The target is a PWI domain-containing protein from Rhabditida.

Target sequence: MQAMTAEERKKMIRDLIERIPTQKDDLFAYPIEWEFVDEDLVKSRVRPWVTKKIVEYIGEEEASLVDFVCDKVMAKSPPTKLLKDIAMVLDEEAEIFVVKMWRLLIYESESKRLGIPRSMGS

Starting minibinder sequence: SEEAERAIFELFEMLQEVVNKAEKMSDDSDEREIREMREELKNLEDMIDDLEEMDDEELEELIEMLIEFWVEAYILL

Predicted starting complex, target first:
């Protein structure tokens, strides 16, 4: 955080976001650097997002479903398999959920790999 | 600083573009999220009106808030 100006951080983030695929098939084919998707990243970035989305879709917290999704991310589950697994609960929203989650995974893992400062832990 | 203020203005413009795209792409399913983003955008606009009264530390905090909101808007929508 210290040596990088806000303008430089903004440029790095903009460049990263522009490289992330928008189409589902390209997104699911993205070669995620899974070593950067570690337990800390999942707990600090992925789990809060998943919890929020599940509350939006189901109307209340469902910790076992959140645990299931996060466990599958930690297990490096293929996105198409995860989509099939959660479609039984989320129905038509399952595709949107997995697409957005994969966008999050790519962004967070690439941001960590590139060393982009974050205000994590505030 | 003049550089920090320019970054804030550019980030706000980028946020407006992301929210505008989300509104055009969204039909019915994300109406609540779009409304929440427009409300936050209004709050940020009000804060930007006070830029001249902010010191460098406050400007950097605002930049970090804008970047975080921008990333969240992009990912969520």
């Amino acid at each position: 955080m210290q040596a990088m100006t806000a303008e430089e951080r903004k440029k790095m983030i903009r460049d990263l976001i522009e490289r992330i695929p928008t189409q589902k098939d390209d997104l699911f084919a993205y070669p995620i650097e899974w070593e950067f998707v570690d337990e800390d990243l999942v707990k600090s970035r992925v789990r809060p997002w998943v919890t929020k989305k599940i509350v939006e879709y189901i109307g209340e917290e469902e910790a076992s479903l959140v645990d299931f999704v996060c466990d599958k991310v930690m297990a490096k589950s293929p996105p198409t398999k995860l989509l099939k697994d959660i479609a039984m609960v989320l129905d038509e929203e399952a595709e949107i959920f997995v697409v957005k989650m994969w966008r999050l995974l790519i962004y967070e893992s690439e941001s960590k790999r590139l060393g982009i400062p974050r205000s994590m832990g505030s | 600083s003049e550089e920090a203020e320019r970054a804030i203005f550019e980030l706000f413009e980028m946020l407006q573009e992301v929210v505008n795209k989300a509104e055009k792409m969204s039909d019915d399913s994300d109406e609540r999220e779009i409304r929440e983003m427009r409300e936050e955008l209004k709050n940020l606009e009000d804060m930007i009106d006070d830029l001249e009264e902010m010191d460098d530390e406050e400007l950097e905090e605002l930049i970090e808030m804008l970047i975080e909101f921008w990333v969240e808007a992009y990912i969520l929508l």

All structures and outcomes here were computed, and none has been confirmed by experiment.

V71->L/L77->F in the binder was predicted to be on par with the parent sequence, the best design so far and at this point the starting one. On helix 3, L71 kept valine's contact with target Y107 and reached I13, while the terminal F77 only grazed target R103. Binder I75 lost its backbone hydrogen bond to target R103, perhaps offsetting the extra packing. Neither substitution was kept.

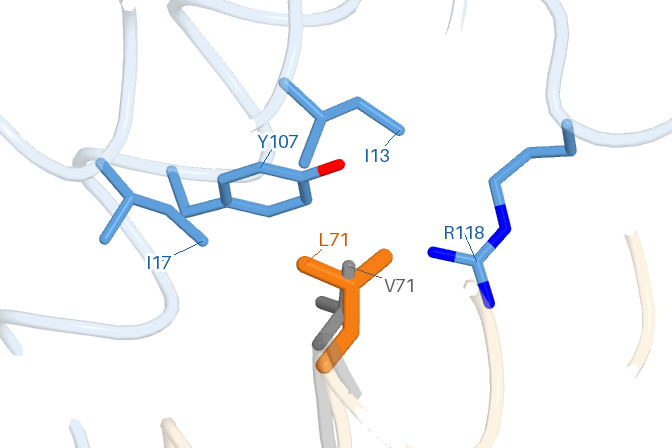
Binder V71->L beside target I13, I17, Y107 and R118, with the old side chain gray, the new one orange and target residues blue. Only one of the repeated predictions is pictured each time, with dashes for its possible hydrogen bonds; the text goes by what most predictions agree on, which may be fewer bonds.

Benchmarked against the parent sequence, E3->L ranked about equally for predicted binding. It removed a negative charge on helix 1 near target E7, and binder D30 gained a salt bridge to target K100. Neither change seemed to matter much, and E3 stayed.

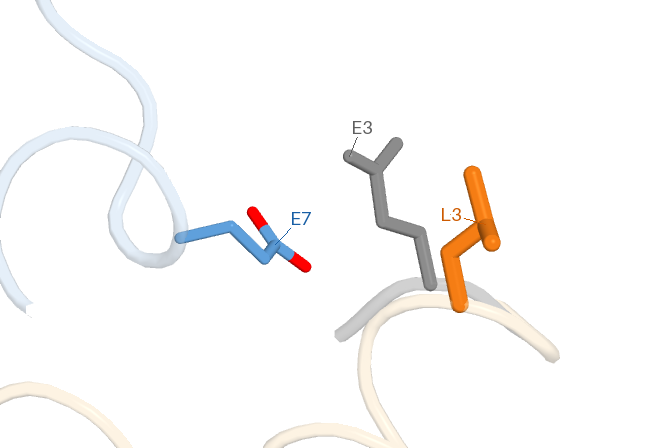
Binder E3->L beside target E7.

The E33->N/E64->L design was expected to bind about as well as the parent sequence. On helix 2, N33 gave up a salt bridge to target K53 but also removed a like charge near target E56. On helix 3, L64 settled against target R9. Gains and losses may have cancelled, and the pair was dropped.

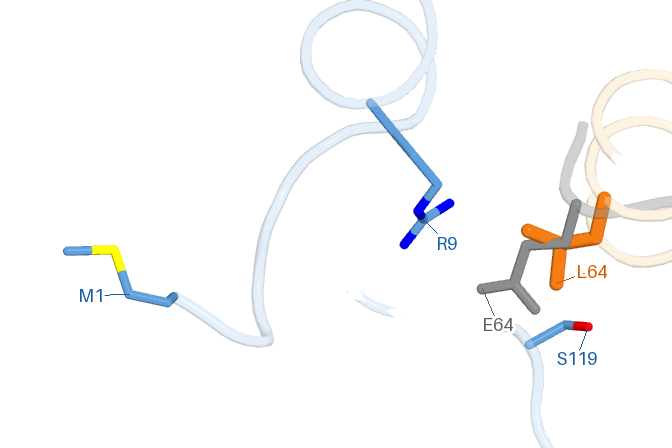
Binder E64->L with target M1, R9 and S119.

R32->G made little difference to the modelled binding. This helix 2 arginine had only brushed target E56, so glycine, which made no lasting contact, presumably had little to lose. The parent sequence stood.

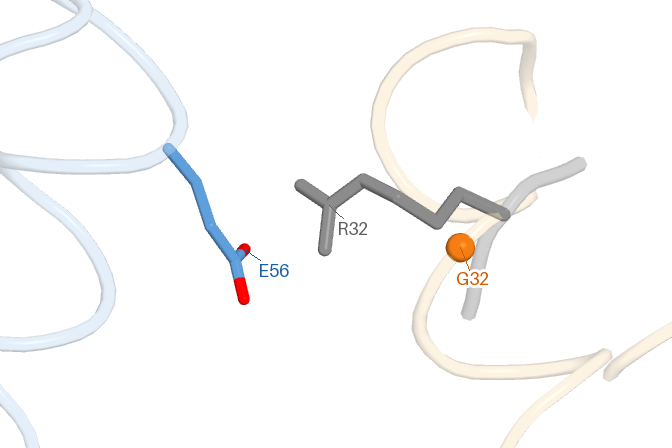
Binder R32->G near target E56.

Carrying L11->V/I67->H, the binder formed a weaker predicted interaction than the parent sequence. L11 on helix 1 had rested against target K10, and I67 on helix 3 against target R9. The new design could not be placed reliably and was discarded. A shorter or more polar side chain may have disturbed that packing, but neither substitution could be blamed alone.

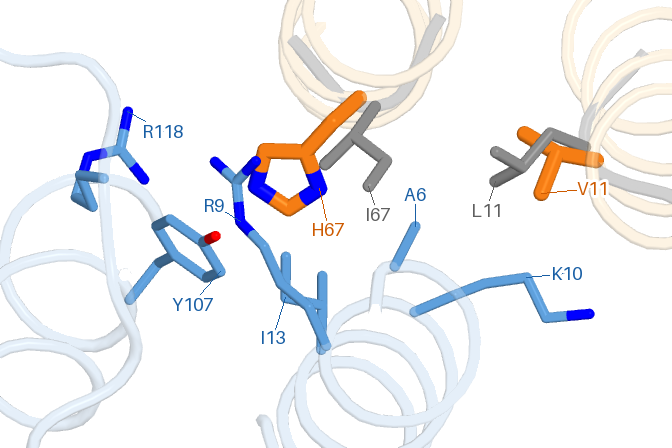
Binder L11->V/I67->H laid onto the parent's pose, with target A6, R9, K10, I13, Y107 and R118.

V71->G appeared to leave predicted affinity lower. Valine had lain against the ring of target Y107, whereas the glycine design had no dependable placement. Glycine removes a hydrophobic side chain and tends to loosen helices, and either could explain the loss. V71 stayed.

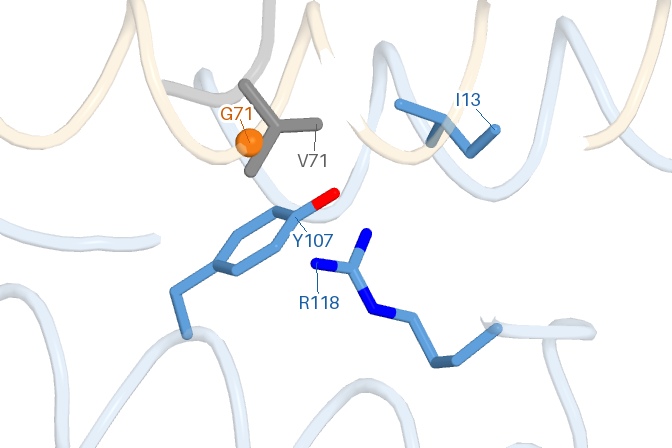
Binder V71->G with target I13, Y107 and R118.

E64->P/L77->E gave what was predicted to be a poorer binder than the parent sequence. E64 had only skimmed target R9 and S119, and L77 target K100 and R103, so the old contacts explained little, and the new arrangement was uncertain. Proline may have distorted helix 3, though its effect was not isolated. Both substitutions were dropped.

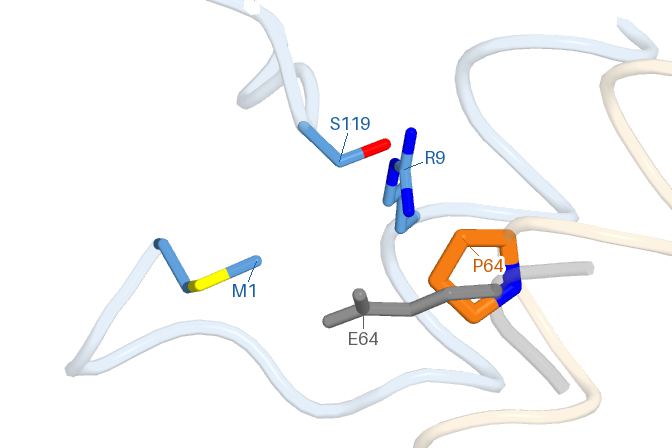
Binder E64->P laid onto the parent's pose, with target M1, R9 and S119.

Set against the parent sequence, R32->S ranked about the same for computed binding. Serine lost the faint contact with target E56, and binder I75's backbone hydrogen bond to target R103 also disappeared. As with glycine, the arginine seemed dispensable in this setting, but the substitution was not kept.

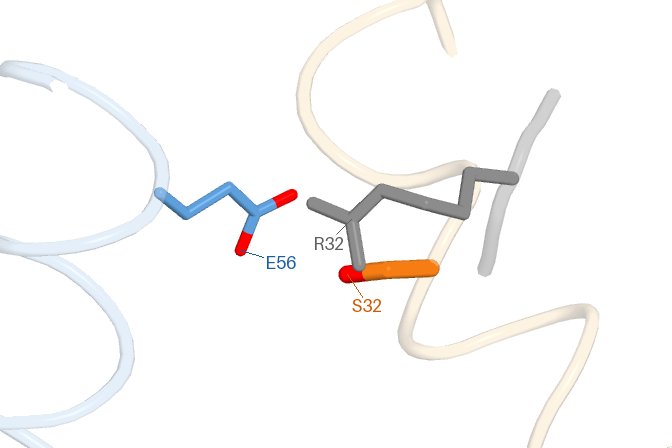
Binder R32->S near target E56.

The E33->H/V71->N design was expected to bind less tightly than the parent sequence. It replaced the acid paired with target K53 and the valine against target Y107, and no trustworthy placement emerged. Since an earlier design had tolerated losing E33, polar asparagine at 71 was the likelier cause, although histidine could have contributed. Neither was carried forward.

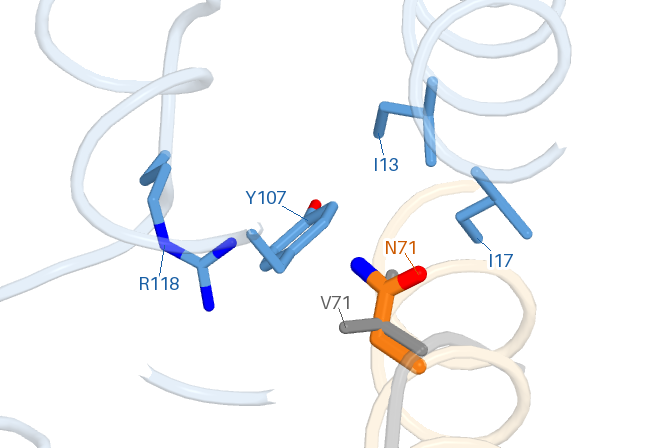
Binder V71->N laid onto the parent's pose, with target I13, I17, Y107 and R118.

I63->D left the modelled binding essentially unchanged. Isoleucine on helix 3 had packed against target A6, which aspartate hardly reached, while binder D30 gained a salt bridge to target K100. The small hydrophobic contact was perhaps minor or compensated for, and I63 remained.

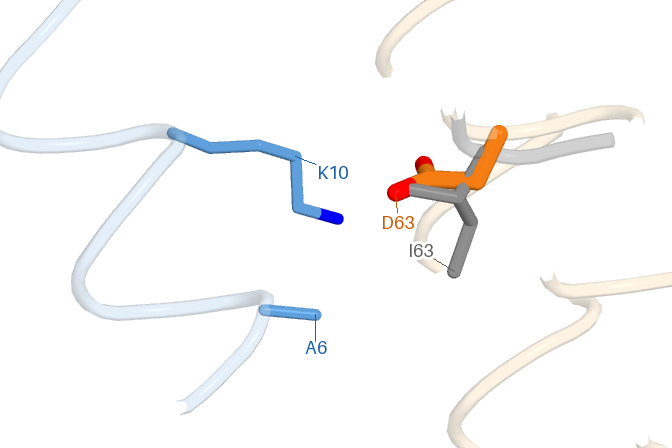
Binder I63->D with target A6 and K10.

Carrying Y74->W, the binder formed a far stronger predicted interaction than the parent sequence. Tyrosine on helix 3 had leaned on target I17, and tryptophan extended that packing to I20, R103 and Y107. Its broader ring probably covered this largely hydrophobic patch more fully, including the nonpolar stem of the arginine. Elsewhere, binder D30 gained salt bridges to target K53 and K100 and a hydrogen bond to Y57. This design became the parent sequence.

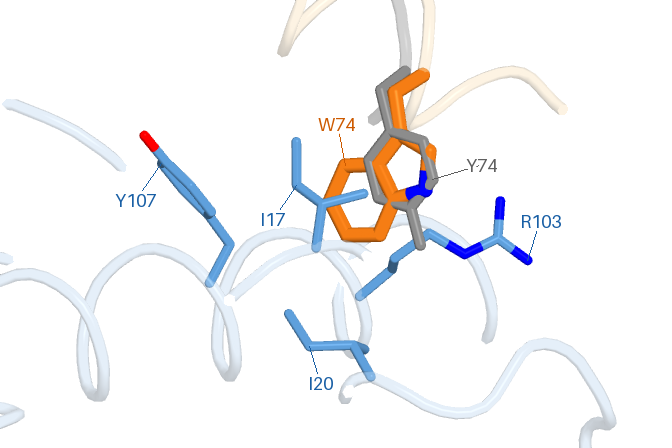
Binder Y74->W with target I17, I20, R103 and Y107.

I63->W seemed to leave predicted affinity far lower. Tryptophan touched target K10 as well as A6, but binder D30 and R32 lost hydrogen bonds to target Y57 and E56, respectively, and binder E36 came near the like-charged E56. The bulky ring may have nudged the binder out of its fit elsewhere, and it was rejected.

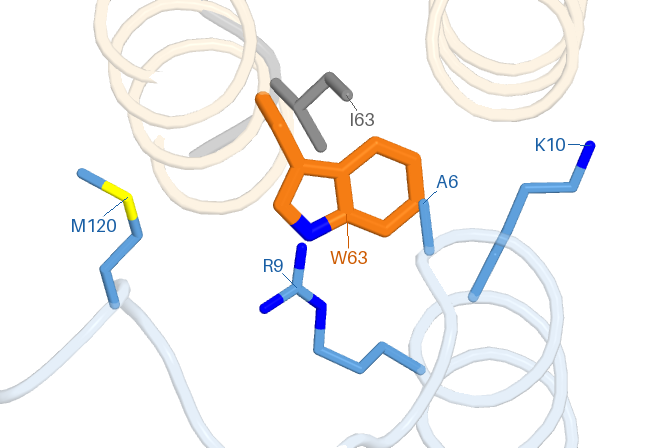
Binder I63->W with target A6, R9, K10 and M120.

E68->W/I75->L, both on helix 3, was predicted to make a much poorer binder than the parent sequence. W68 traded a faint contact with target R45 for packing on M120. I75 had nestled against target W49, K100 and L104, with a backbone hydrogen bond to R103, but leucine kept only L104. Isoleucine's shape may suit that site better, though W68 could share the blame. The pair was dropped.

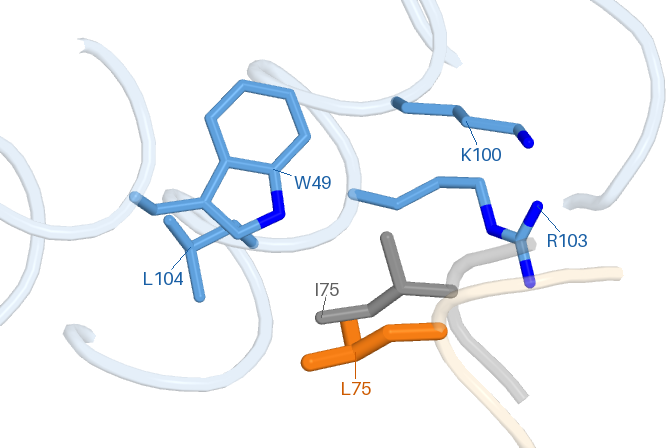
Binder I75->L with target W49, K100, R103 and L104.

Compared with the parent sequence, E60->A/W74->F ranked lower for predicted binding. Binder position 60 made no stable target contact before or after. F74 still met target I17, I20 and R103 but lost Y107, suggesting that the smaller ring was responsible, though it was not tested alone. E60 and W74 stayed.

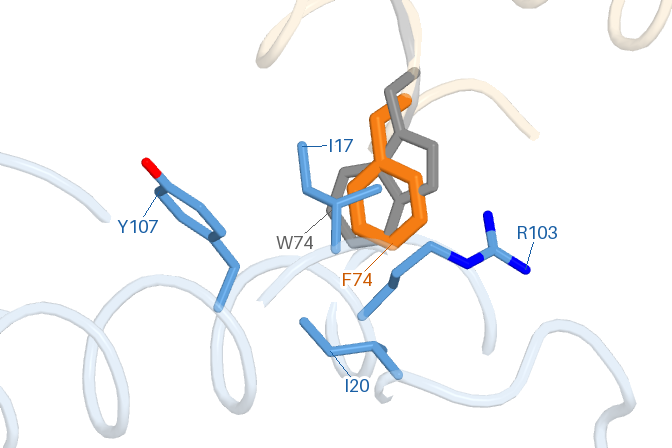
Binder W74->F with target I17, I20, R103 and Y107.

The A7->V/I67->H design was expected to bind more tightly than the parent sequence. On helix 1, alanine had barely reached target A6, whereas valine packed against A6, R9 and M120. H67 kept isoleucine's contact with target I13, exchanged R9 for R118, and hydrogen bonded to Y107 and R118, which isoleucine's side chain cannot do. The binder shifted, bringing its E3 and A4 onto target M120 and taking its L11 off target K10.

This design became the parent sequence, with neither substitution earning sole credit. I67->H had earlier fared worse alongside L11->V and without W74, so either L11->V caused that loss or histidine's value depended on its surroundings.

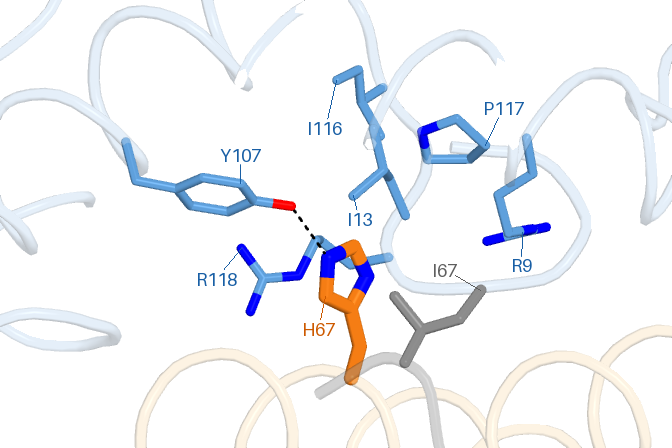
Binder I67->H with target R9, I13, Y107, I116, P117 and R118.

E60->K/E64->D made no appreciable difference to the modelled binding. K60 still lay against target M120 but lost glutamate's hydrogen bond to its backbone. D64 picked up such a bond, touched target S119, and formed a salt bridge with target R9 in place of R45. The binder shifted again, and its E3 and A4 left M120. These trades apparently balanced, and the pair was not kept.

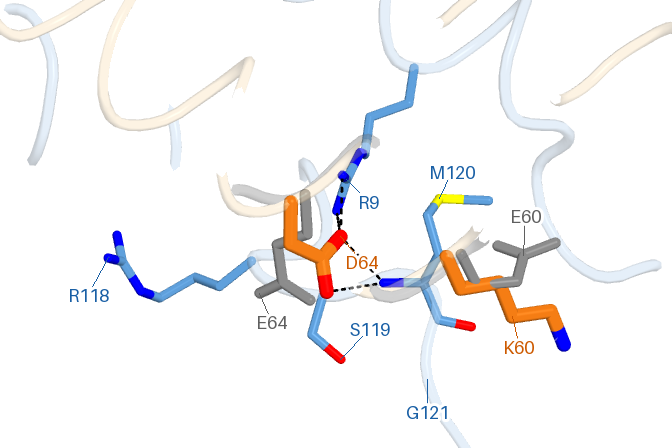
Binder E60->K/E64->D with target R9, R118, S119, M120 and G121, the old binder laid onto the new pose.

The best design overall carried A7->V/I67->H/Y74->W. It ranked far above the starting sequence for predicted binding, and its interface was modelled with confidence.

Final sequence: SEEAERVIFELFEMLQEVVNKAEKMSDDSDEREIREMREELKNLEDMIDDLEEMDDEELEELIEMLHEFWVEAWILL

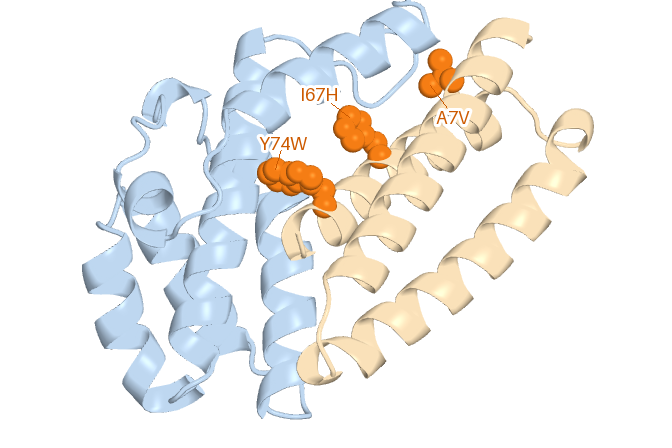
The final complex, with the target pale blue, the binder pale orange and the A7->V/I67->H/Y74->W side chains as orange spheres.

Against this target, the predictions favored a hydrophobic face on binder helix 3. The clearest preference was tryptophan at 74, spanning target I17, I20, R103 and Y107. Around it, they favored valine or leucine at 71 against target Y107 and, probably, isoleucine at 75 against target W49, K100 and L104. Binder W70, never varied, covered target I13, I17 and Y107. Valine at 7 and histidine at 67 were favored as a pair, adding packing and hydrogen bonding at the target loop holding R118 and M120.

Binder glutamates paired with target K10, R14, R45, K52 and K53, but no design that altered a charged residue improved predicted binding. The predictions argued against glycine at 71 and tryptophan at 63. Less certainly, because they came in paired substitutions, they also disfavored valine at 11, proline at 64, asparagine at 71, phenylalanine at 74 and leucine at 75.